Nanobody edits against a DUF4406 domain-containing protein

A methionine on a helix marks this site on a DUF4406 domain-containing protein from Bacillota, with leucine and valine nearby and charged residues and loops around them. The binder was a 120-residue nanobody. All structures and binding effects here came from computation, not experiment.

Target sequence: MRIYISGAITGTNDYMQRFLKAEETLKNDYSVVNPAVVCSMLPINFTHSEYMDVCLVLLEKCDSIYMLKGWETSKGANIELTYAKNRKMNILYEENEDER

Starting nanobody: DVQLVESGGGLVQPGGSLRLSCAASGDISSFIVMGWYRQAPGKQRELVATIAANGKINYADSVKGRFTISRDNAKNTVYLQMNSLRPEDTAVYYCNAFGRTSSRTLLEYWGQGTLVTVSS

In silico complex, binder last:
Amino acid sequence: MRIYISGAITGTNDYMQRFLKAEETLKNDYSVVNPAVVCSMLPINFTHSEYMDVCLVLLEKCDSIYMLKGWETSKGANIELTYAKNRKMNILYEENEDER
Amino acid sequence: DVQLVESGGGLVQPGGSLRLSCAASGDISSFIVMGWYRQAPGKQRELVATIAANGKINYADSVKGRFTISRDNAKNTVYLQMNSLRPEDTAVYYCNAFGRTSSRTLLEYWGQGTLVTVSS
């Protein structure tokens, strides 16, 4: 199964670490597509729209999406979730570590 | 294997400056992201600054305008220039990096920490 990581990037200072830790967690069970890592290899002068174009193509190639905590405040993550729902992808959500 | 070694910590007066260095050695050609965390006594470790492979930089709000992260890819070294230091900046500063090995395994690395004390 191929899983795409989705979450807040704009306005967060720790997003890369959160995406990378999610990749570590998921790699045992999934083929992981990490858009934060992909974007970090693209020229820094890409526009937000150009980054989103790349990310949507990556998402299209996945059968599952993993929503990081805090995704609700992210425009990009909400677009990706809507896409995933319309495509009836498997949707997973990051759990709180303070699990009872 | 990969090792991260911090240096440049010490005792400094409020308003002073320090420059931290973190040198990476071992079997890795580049990092996805490198950065700095800090942990003050009795507090949780917090992100200070990061720099990604394409040069994208992020800072914690508490250090913006005072701290500058940079890196020298040729030396696999990341720097943290800390200006206008305050007593609340007192902490152990840890270098952190994510990289892929030659087998493409994603690994997280931590340095041993270097103590920064800001006191009058």
């Amino acid at each position: 199964m191929r899983i795409y990581i989705s979450g807040a990037i704009t306005g967060t200072n720790d997003y890369m670490q959160r995406f990378l830790k999610a990749e570590e967690t998921l790699k045992n069970d999934y083929s992981v597509v990490n858009p934060a890592v992909v974007c970090s290899m693209l020229p820094i002068n890409f526009t937000h729209s150009e980054y989103m174009d790349v990310c949507l193509v990556l998402l299209e190639k996945c059968d599952s999406i993993y929503m990081l905590k805090g995704w609700e405040t992210s425009k990009g993550a909400n677009i990706e979730l809507t896409y995933a729902k319309n495509r009836k992808m498997n949707i997973l959500y990051e759990e709180n570590e303070d699990e009872r | 294997d990969v090792q991260l070694v911090e240096s440049g910590g010490g005792l400094v007066q409020p308003g002073g400056s320090l420059r931290l260095s973190c040198a990476a050695s071992g079997d890795i050609s580049s990092f996805i992201v490198m950065g700095w965390y800090r942990q003050a006594p009795g507090k949780q470790r917090e992100l200070v600054a990061t720099i990604a492979a394409n040069g994208k930089i992020n800072y914690a709000d508490s250090v913006k305008g005072r701290f500058t992260i940079s890196r020298d890819n040729a030396k696999n070294t990341v720097y943290l220039q800390m200006n206008s230091l305050r007593p609340e900046d007192t902490a152990v500063y840890y270098c952190n990096a994510f990289g892929r090995t030659s087998s493409r395994t994603l690994l997280e690395y931590w340095g041993q920490g270097t103590l920064v004390t800001v006191s009058s």

Numbering runs sequentially along each chain rather than by an antibody scheme. Edited residues always belong to the binder, and each trial was made on and compared with the baseline, the best design up to then.

The first trial was I32L + R100W, written here as I32→L + R100→W. In CDR1, I32 had rested against target L20 and V37, while R100 in CDR3 formed a salt bridge with target E23. The pair was predicted to be severely damaging. No reliable pose emerged, perhaps because leucine branches differently and tryptophan cannot pair charges.

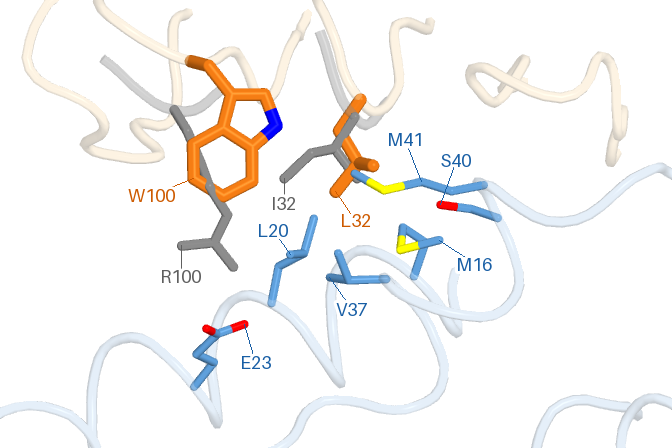
I32→L + R100→W near target L20, E23 and V37, with old side chains gray, new ones orange and target residues blue. The close-ups each come from a single predicted structure, whose polar contacts are dashed; only those that persist from model to model count as bonds in the text.

I32→L + N58→I repeated the CDR1 edit and replaced a CDR2 asparagine lying against target N13. Affinity was expected to fall sharply. The binder could not be placed confidently; the shared leucine was a suspect, though a hydrophobic residue beside polar N13 could also have hurt.

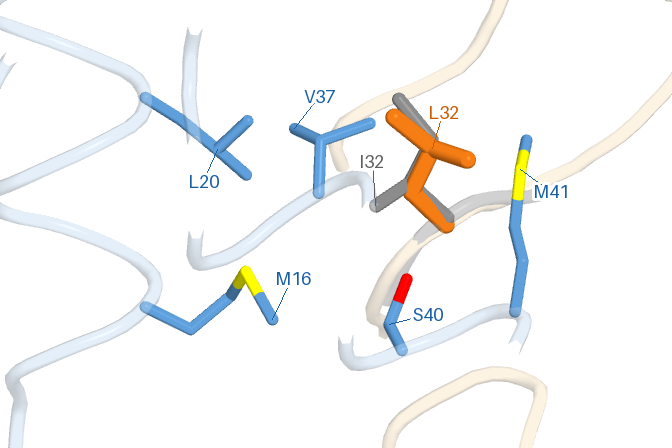
I32→L near target M16, L20 and V37.

N58→D + R100→Y + R104→G altered the neighbor of target N13, the salt bridge to target E23 and a CDR3 arginine with no steady partner. The set was expected to enhance affinity and became the baseline. D58 stayed against N13, Y100 hydrogen-bonded to E23 and touched target V37, and the G104 backbone hydrogen-bonded to target K27. Removing an arginine may have eased the approach to that lysine, though no edit could be credited alone.

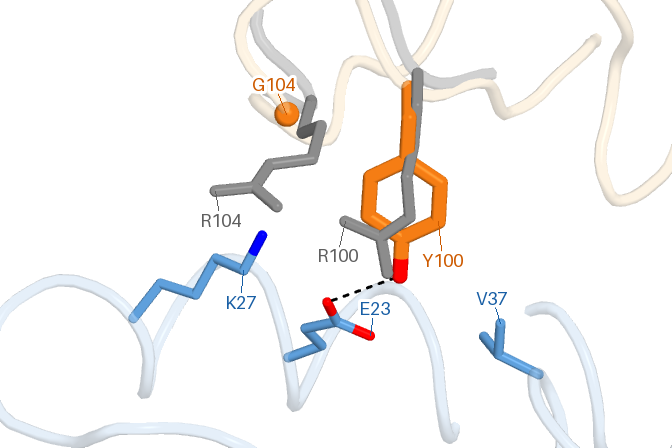
R100→Y + R104→G with target E23, K27 and V37.

In K56→D + Y59→T, the CDR2 lysine had grazed target Y15 and I44, and the tyrosine had a backbone hydrogen bond with target N13. The prediction was strongly damaging, with no dependable pose. These modest contacts did not explain so large a loss.

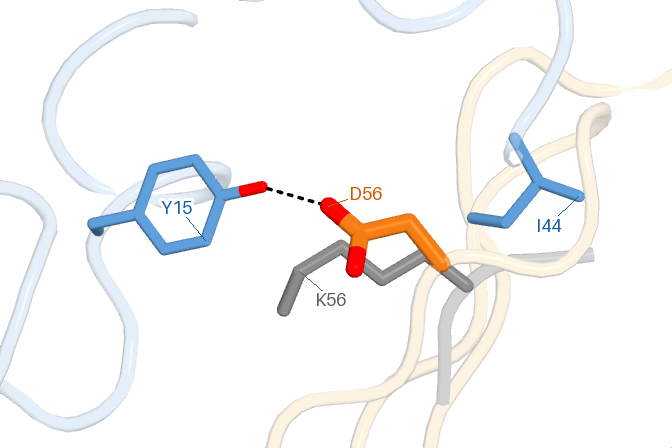
K56→D beside target Y15 and I44.

V33→S + D58→N + L106→A changed CDR1's contact with target M16, restored the original neighbor of target N13, and shortened a CDR3 leucine spanning target L20, E23 and E24. This was expected to reduce affinity greatly. The complex became uncertain, plausibly because serine and alanine left hydrophobic surface uncovered.

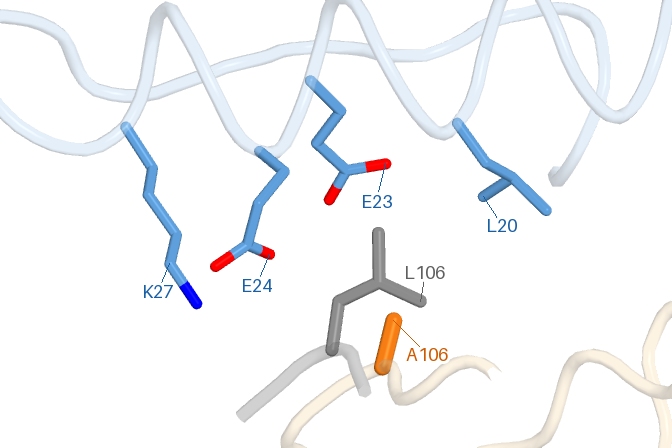
L106→A with target L20, E23, E24 and K27.

Next came A52→P + N54→Y + Y100→F. In CDR2, A52 had brushed target S40, and N54 had hydrogen-bonded to the target backbone at C39, S40 and L42; Y100 had bonded to target E23. The combination was predicted to be highly damaging and gave no trustworthy pose. Tyrosine probably could not imitate the compact amide, phenylalanine lacked the hydroxyl, and proline may have distorted the loop.

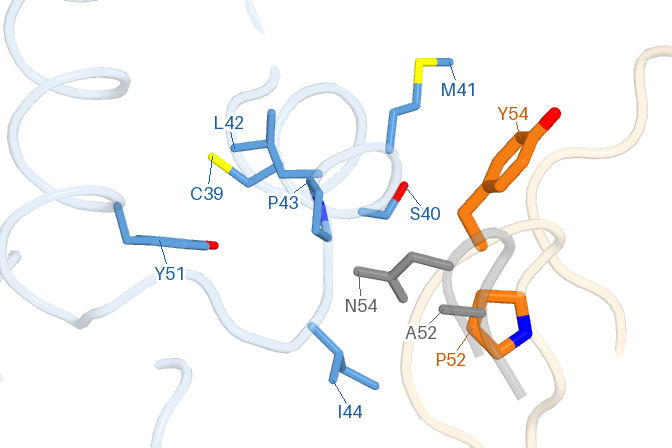
N54→Y + A52→P near target C39, S40 and L42.

Y59→N + F98→K + E108→N involved the backbone bond to target N13 and two CDR3 contacts: F98 against target L20 and K21, and E108 salt-bridged to K21 but close to target E24. A steep drop in affinity was expected. No convincing pose was found, possibly because a lysine now faced a leucine and another lysine.

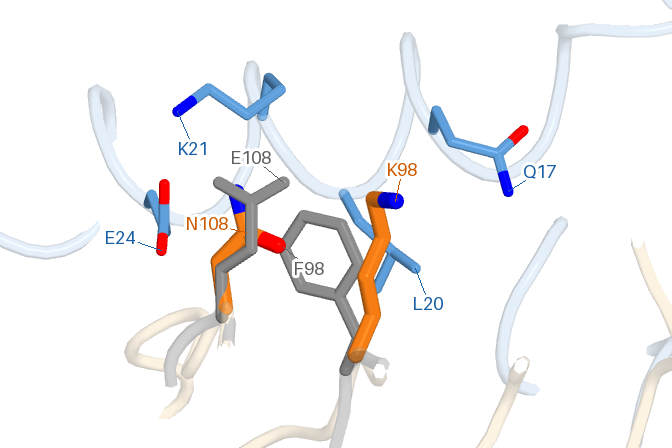
F98→K + E108→N, overlaid on the baseline pose, with target L20, K21 and E24.

Of the residues in A52→V + I57→T + G99→R, only A52 had reached the target, lightly, at S40. The trio was predicted to be advantageous and was carried forward. V52 fitted against target M16 and S40, likely filling space that alanine left open, while T57 and R99 found no steady partners. Binder N54 and K56 settled against target I44, and framework L47 replaced Y59 in backbone bonding to target N13.

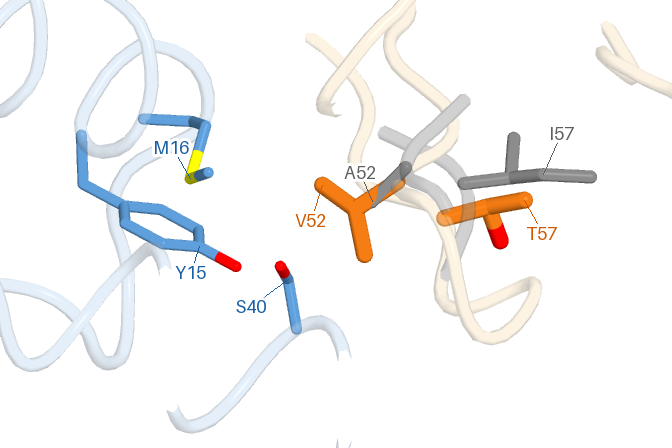
A52→V + I57→T near target Y15, M16 and S40.

I32→N + K56→Q replaced side chains then lying against target M16 and V37, and target I44, respectively. The edits were expected to reduce affinity. N32 touched target L20 instead, and Q56 only skimmed target Y15 and I44. A polar amide probably suited the hydrophobic patch less well than isoleucine.

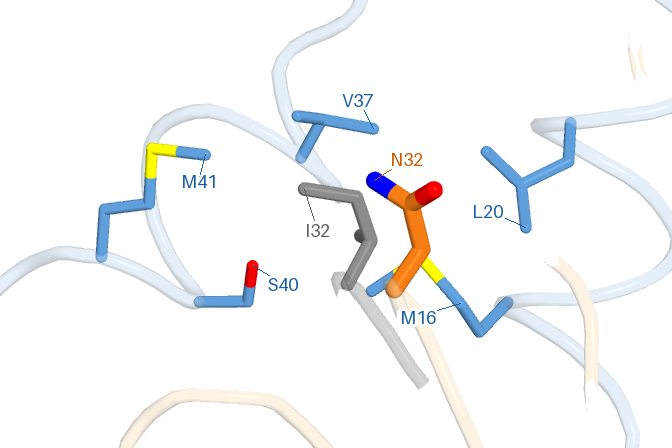
I32→N with target M16, L20 and V37.

G55→H + D58→E + F98→S took in a glycine grazing target I44, the aspartate at target N13 and the ring on target Q17 and L20. The modelled effect was damaging. H55 added little and E58 extended to target Y15, but S98 scarcely reached L20 and binder V52 lost target M16. Thinner hydrophobic cover was a likely cause.

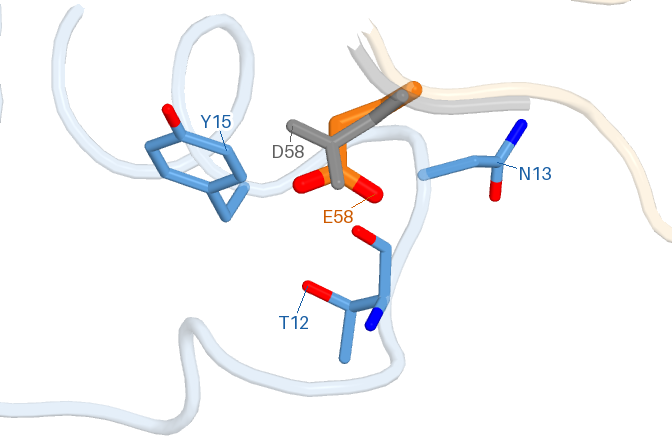
D58→E with target T12, N13 and Y15.

D58→T + Y100→N + L106→W changed the partners of target N13, E23 and L20, in that order. Reduced affinity was predicted. T58 hydrogen-bonded to the N13 backbone, and W106 spread over target L20, E23, E24 and V37 with new hydrogen bonds, while N100 lost steady contact. The additions apparently did not make up for the tyrosine.

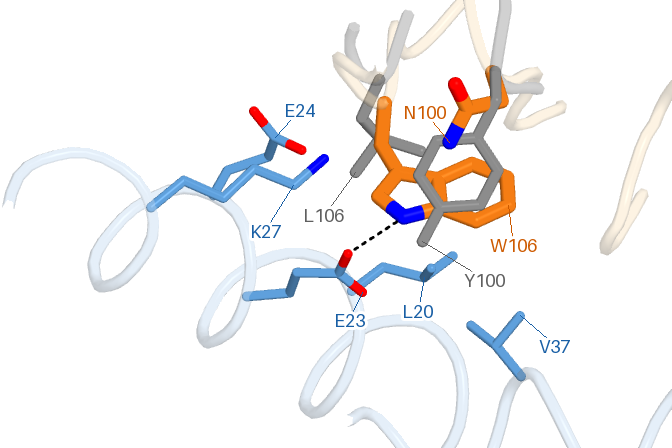
L106→W + Y100→N with target L20, E23, E24 and V37.

I32→N + N54→D edited the contact with target M16 and V37 and the amide bonded to the target backbone at C39, S40 and L42. This pair was predicted to be very damaging, leaving no credible pose. Since I32→N had kept a pose earlier, suspicion fell on aspartate, which cannot donate hydrogen bonds to backbone carbonyls.

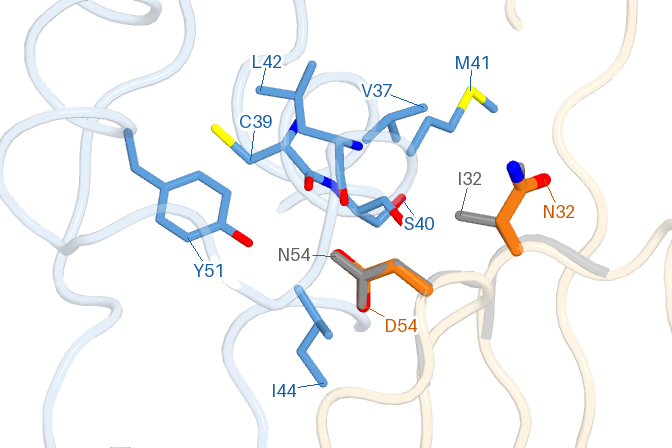
N54→D + I32→N, overlaid on the baseline pose, near target V37, C39, S40 and L42.

V33→L + G104→W enlarged the valine on target M16 and the glycine backbone-bonded to target K27. The larger pair was expected to reduce affinity. W104 kept its bond and L33 also reached target Q17 and L20, but binder I32 lost M16 and binder L47 lost its bond to target N13. The extra bulk may have shifted the fit.

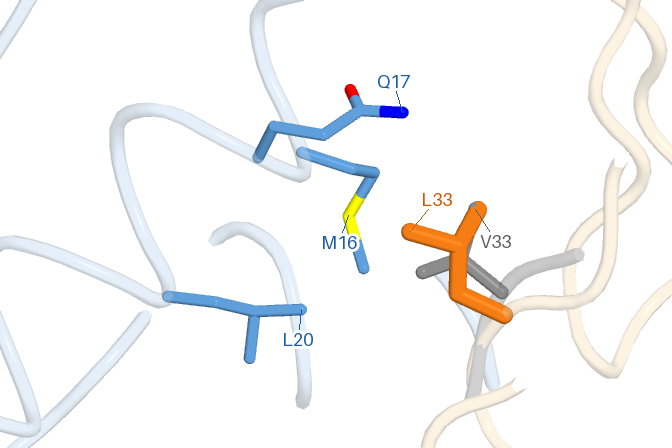
V33→L with target M16, Q17 and L20.

M34→I + T101→S, in CDR1 and CDR3, concerned two residues without steady target contacts. They were predicted to be advantageous and joined the baseline. Neither new residue gained a partner, so contacts offered no explanation; an effect on loop shape was possible.

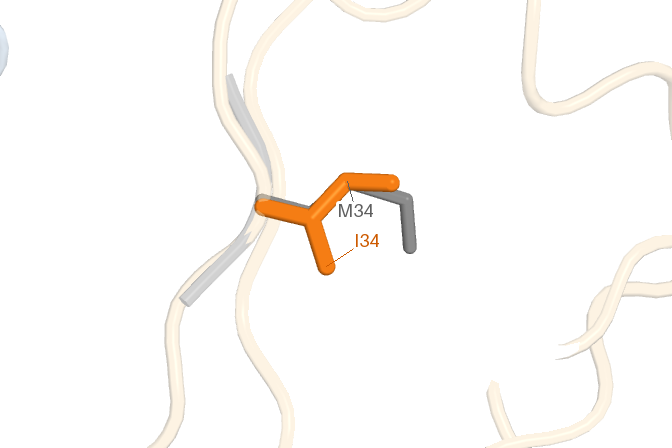
M34→I, with no target residue close enough to draw.

K56→R + T105→N exchanged a lysine now skimming target Y15 and I44 and a CDR3 threonine with no steady contact. The pair was predicted to be tolerated, with affinity essentially unchanged, and was not kept. R56 leaned on Y15 while binder I32 lost target V37, perhaps an even trade.

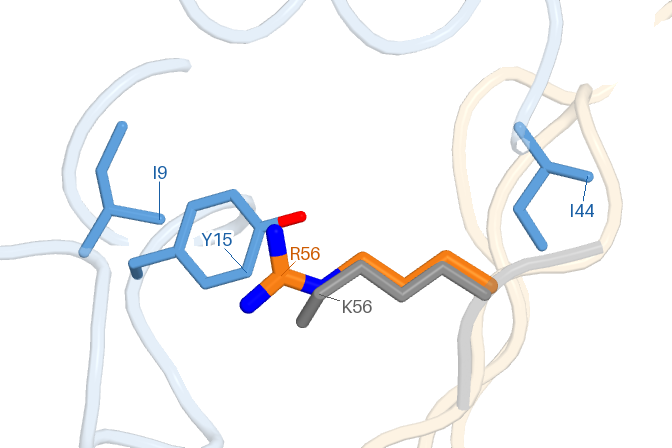
K56→R with target I9, Y15 and I44.

V52→I + Y59→N altered the valine on target M16 and S40 and a tyrosine by then only brushing target N13. Expected affinity stayed about level, and the baseline stood. I52 and N59 reproduced the old contacts, with small gains and losses elsewhere, suggesting that either branched side chain suited position 52.

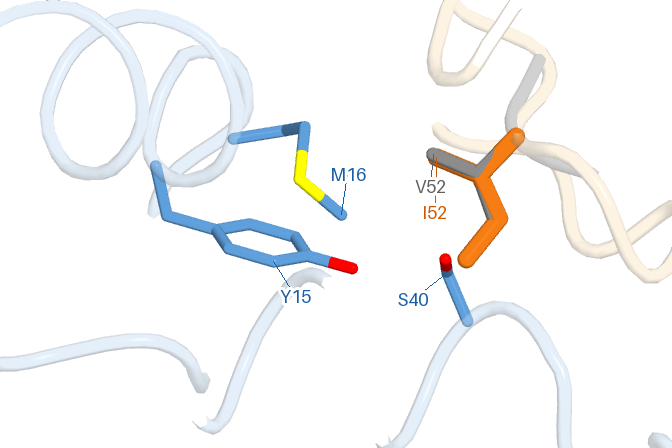
V52→I with target Y15, M16 and S40.

Y59→W + L106→M + E108→A changed that same tyrosine, the leucine on target L20 and E24, and a glutamate no longer in steady contact. A large reduction in affinity was predicted. W59 still barely met target N13, A108 had no partner, M106 held only L20, and binder V52 lost target M16. Looser packing may have contributed, but hardly explained the size of the drop.

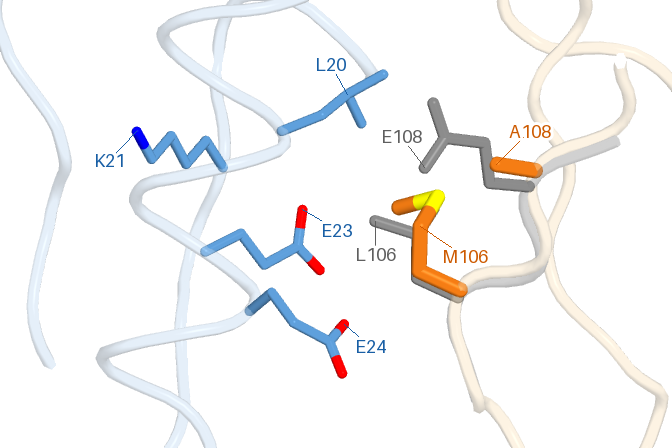
L106→M + E108→A with target L20, K21, E23 and E24.

The best design overall carried M34→I + A52→V + I57→T + N58→D + G99→R + R100→Y + T101→S + R104→G. It had a confidently modelled interface and was expected to enhance affinity greatly over the start.

Final nanobody: DVQLVESGGGLVQPGGSLRLSCAASGDISSFIVIGWYRQAPGKQRELVATIVANGKTDYADSVKGRFTISRDNAKNTVYLQMNSLRPEDTAVYYCNAFRYSSSGTLLEYWGQGTLVTVSS

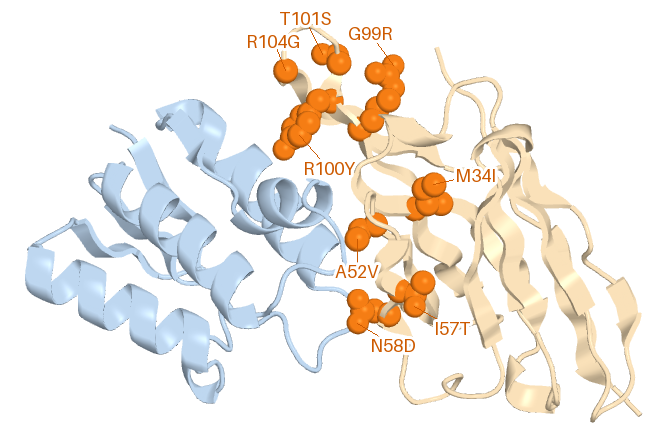
The final complex, target pale blue and binder pale orange, with side chains that differ from the start as orange spheres.

Because edits always came in groups, preferences at single positions remained inferences. The predictions favored hydrophobic cover for target M16, L20 and V37, supplied by binder I32, V33, F98, L106 and a valine or isoleucine at 52. Around that core they favored binder N54 as a hydrogen-bond donor to the target backbone at C39 and L42, Y100 for target E23, G104 with its backbone at target K27, and D58 and the L47 backbone at target N13. Binder positions 56, 59 and 105 accepted some substitutions. The predictions argued against polar or charged replacements in the hydrophobic patch, giving up the amide at 54 or the tyrosine at 100, and adding bulk at 33 or 106 merely to gain contacts.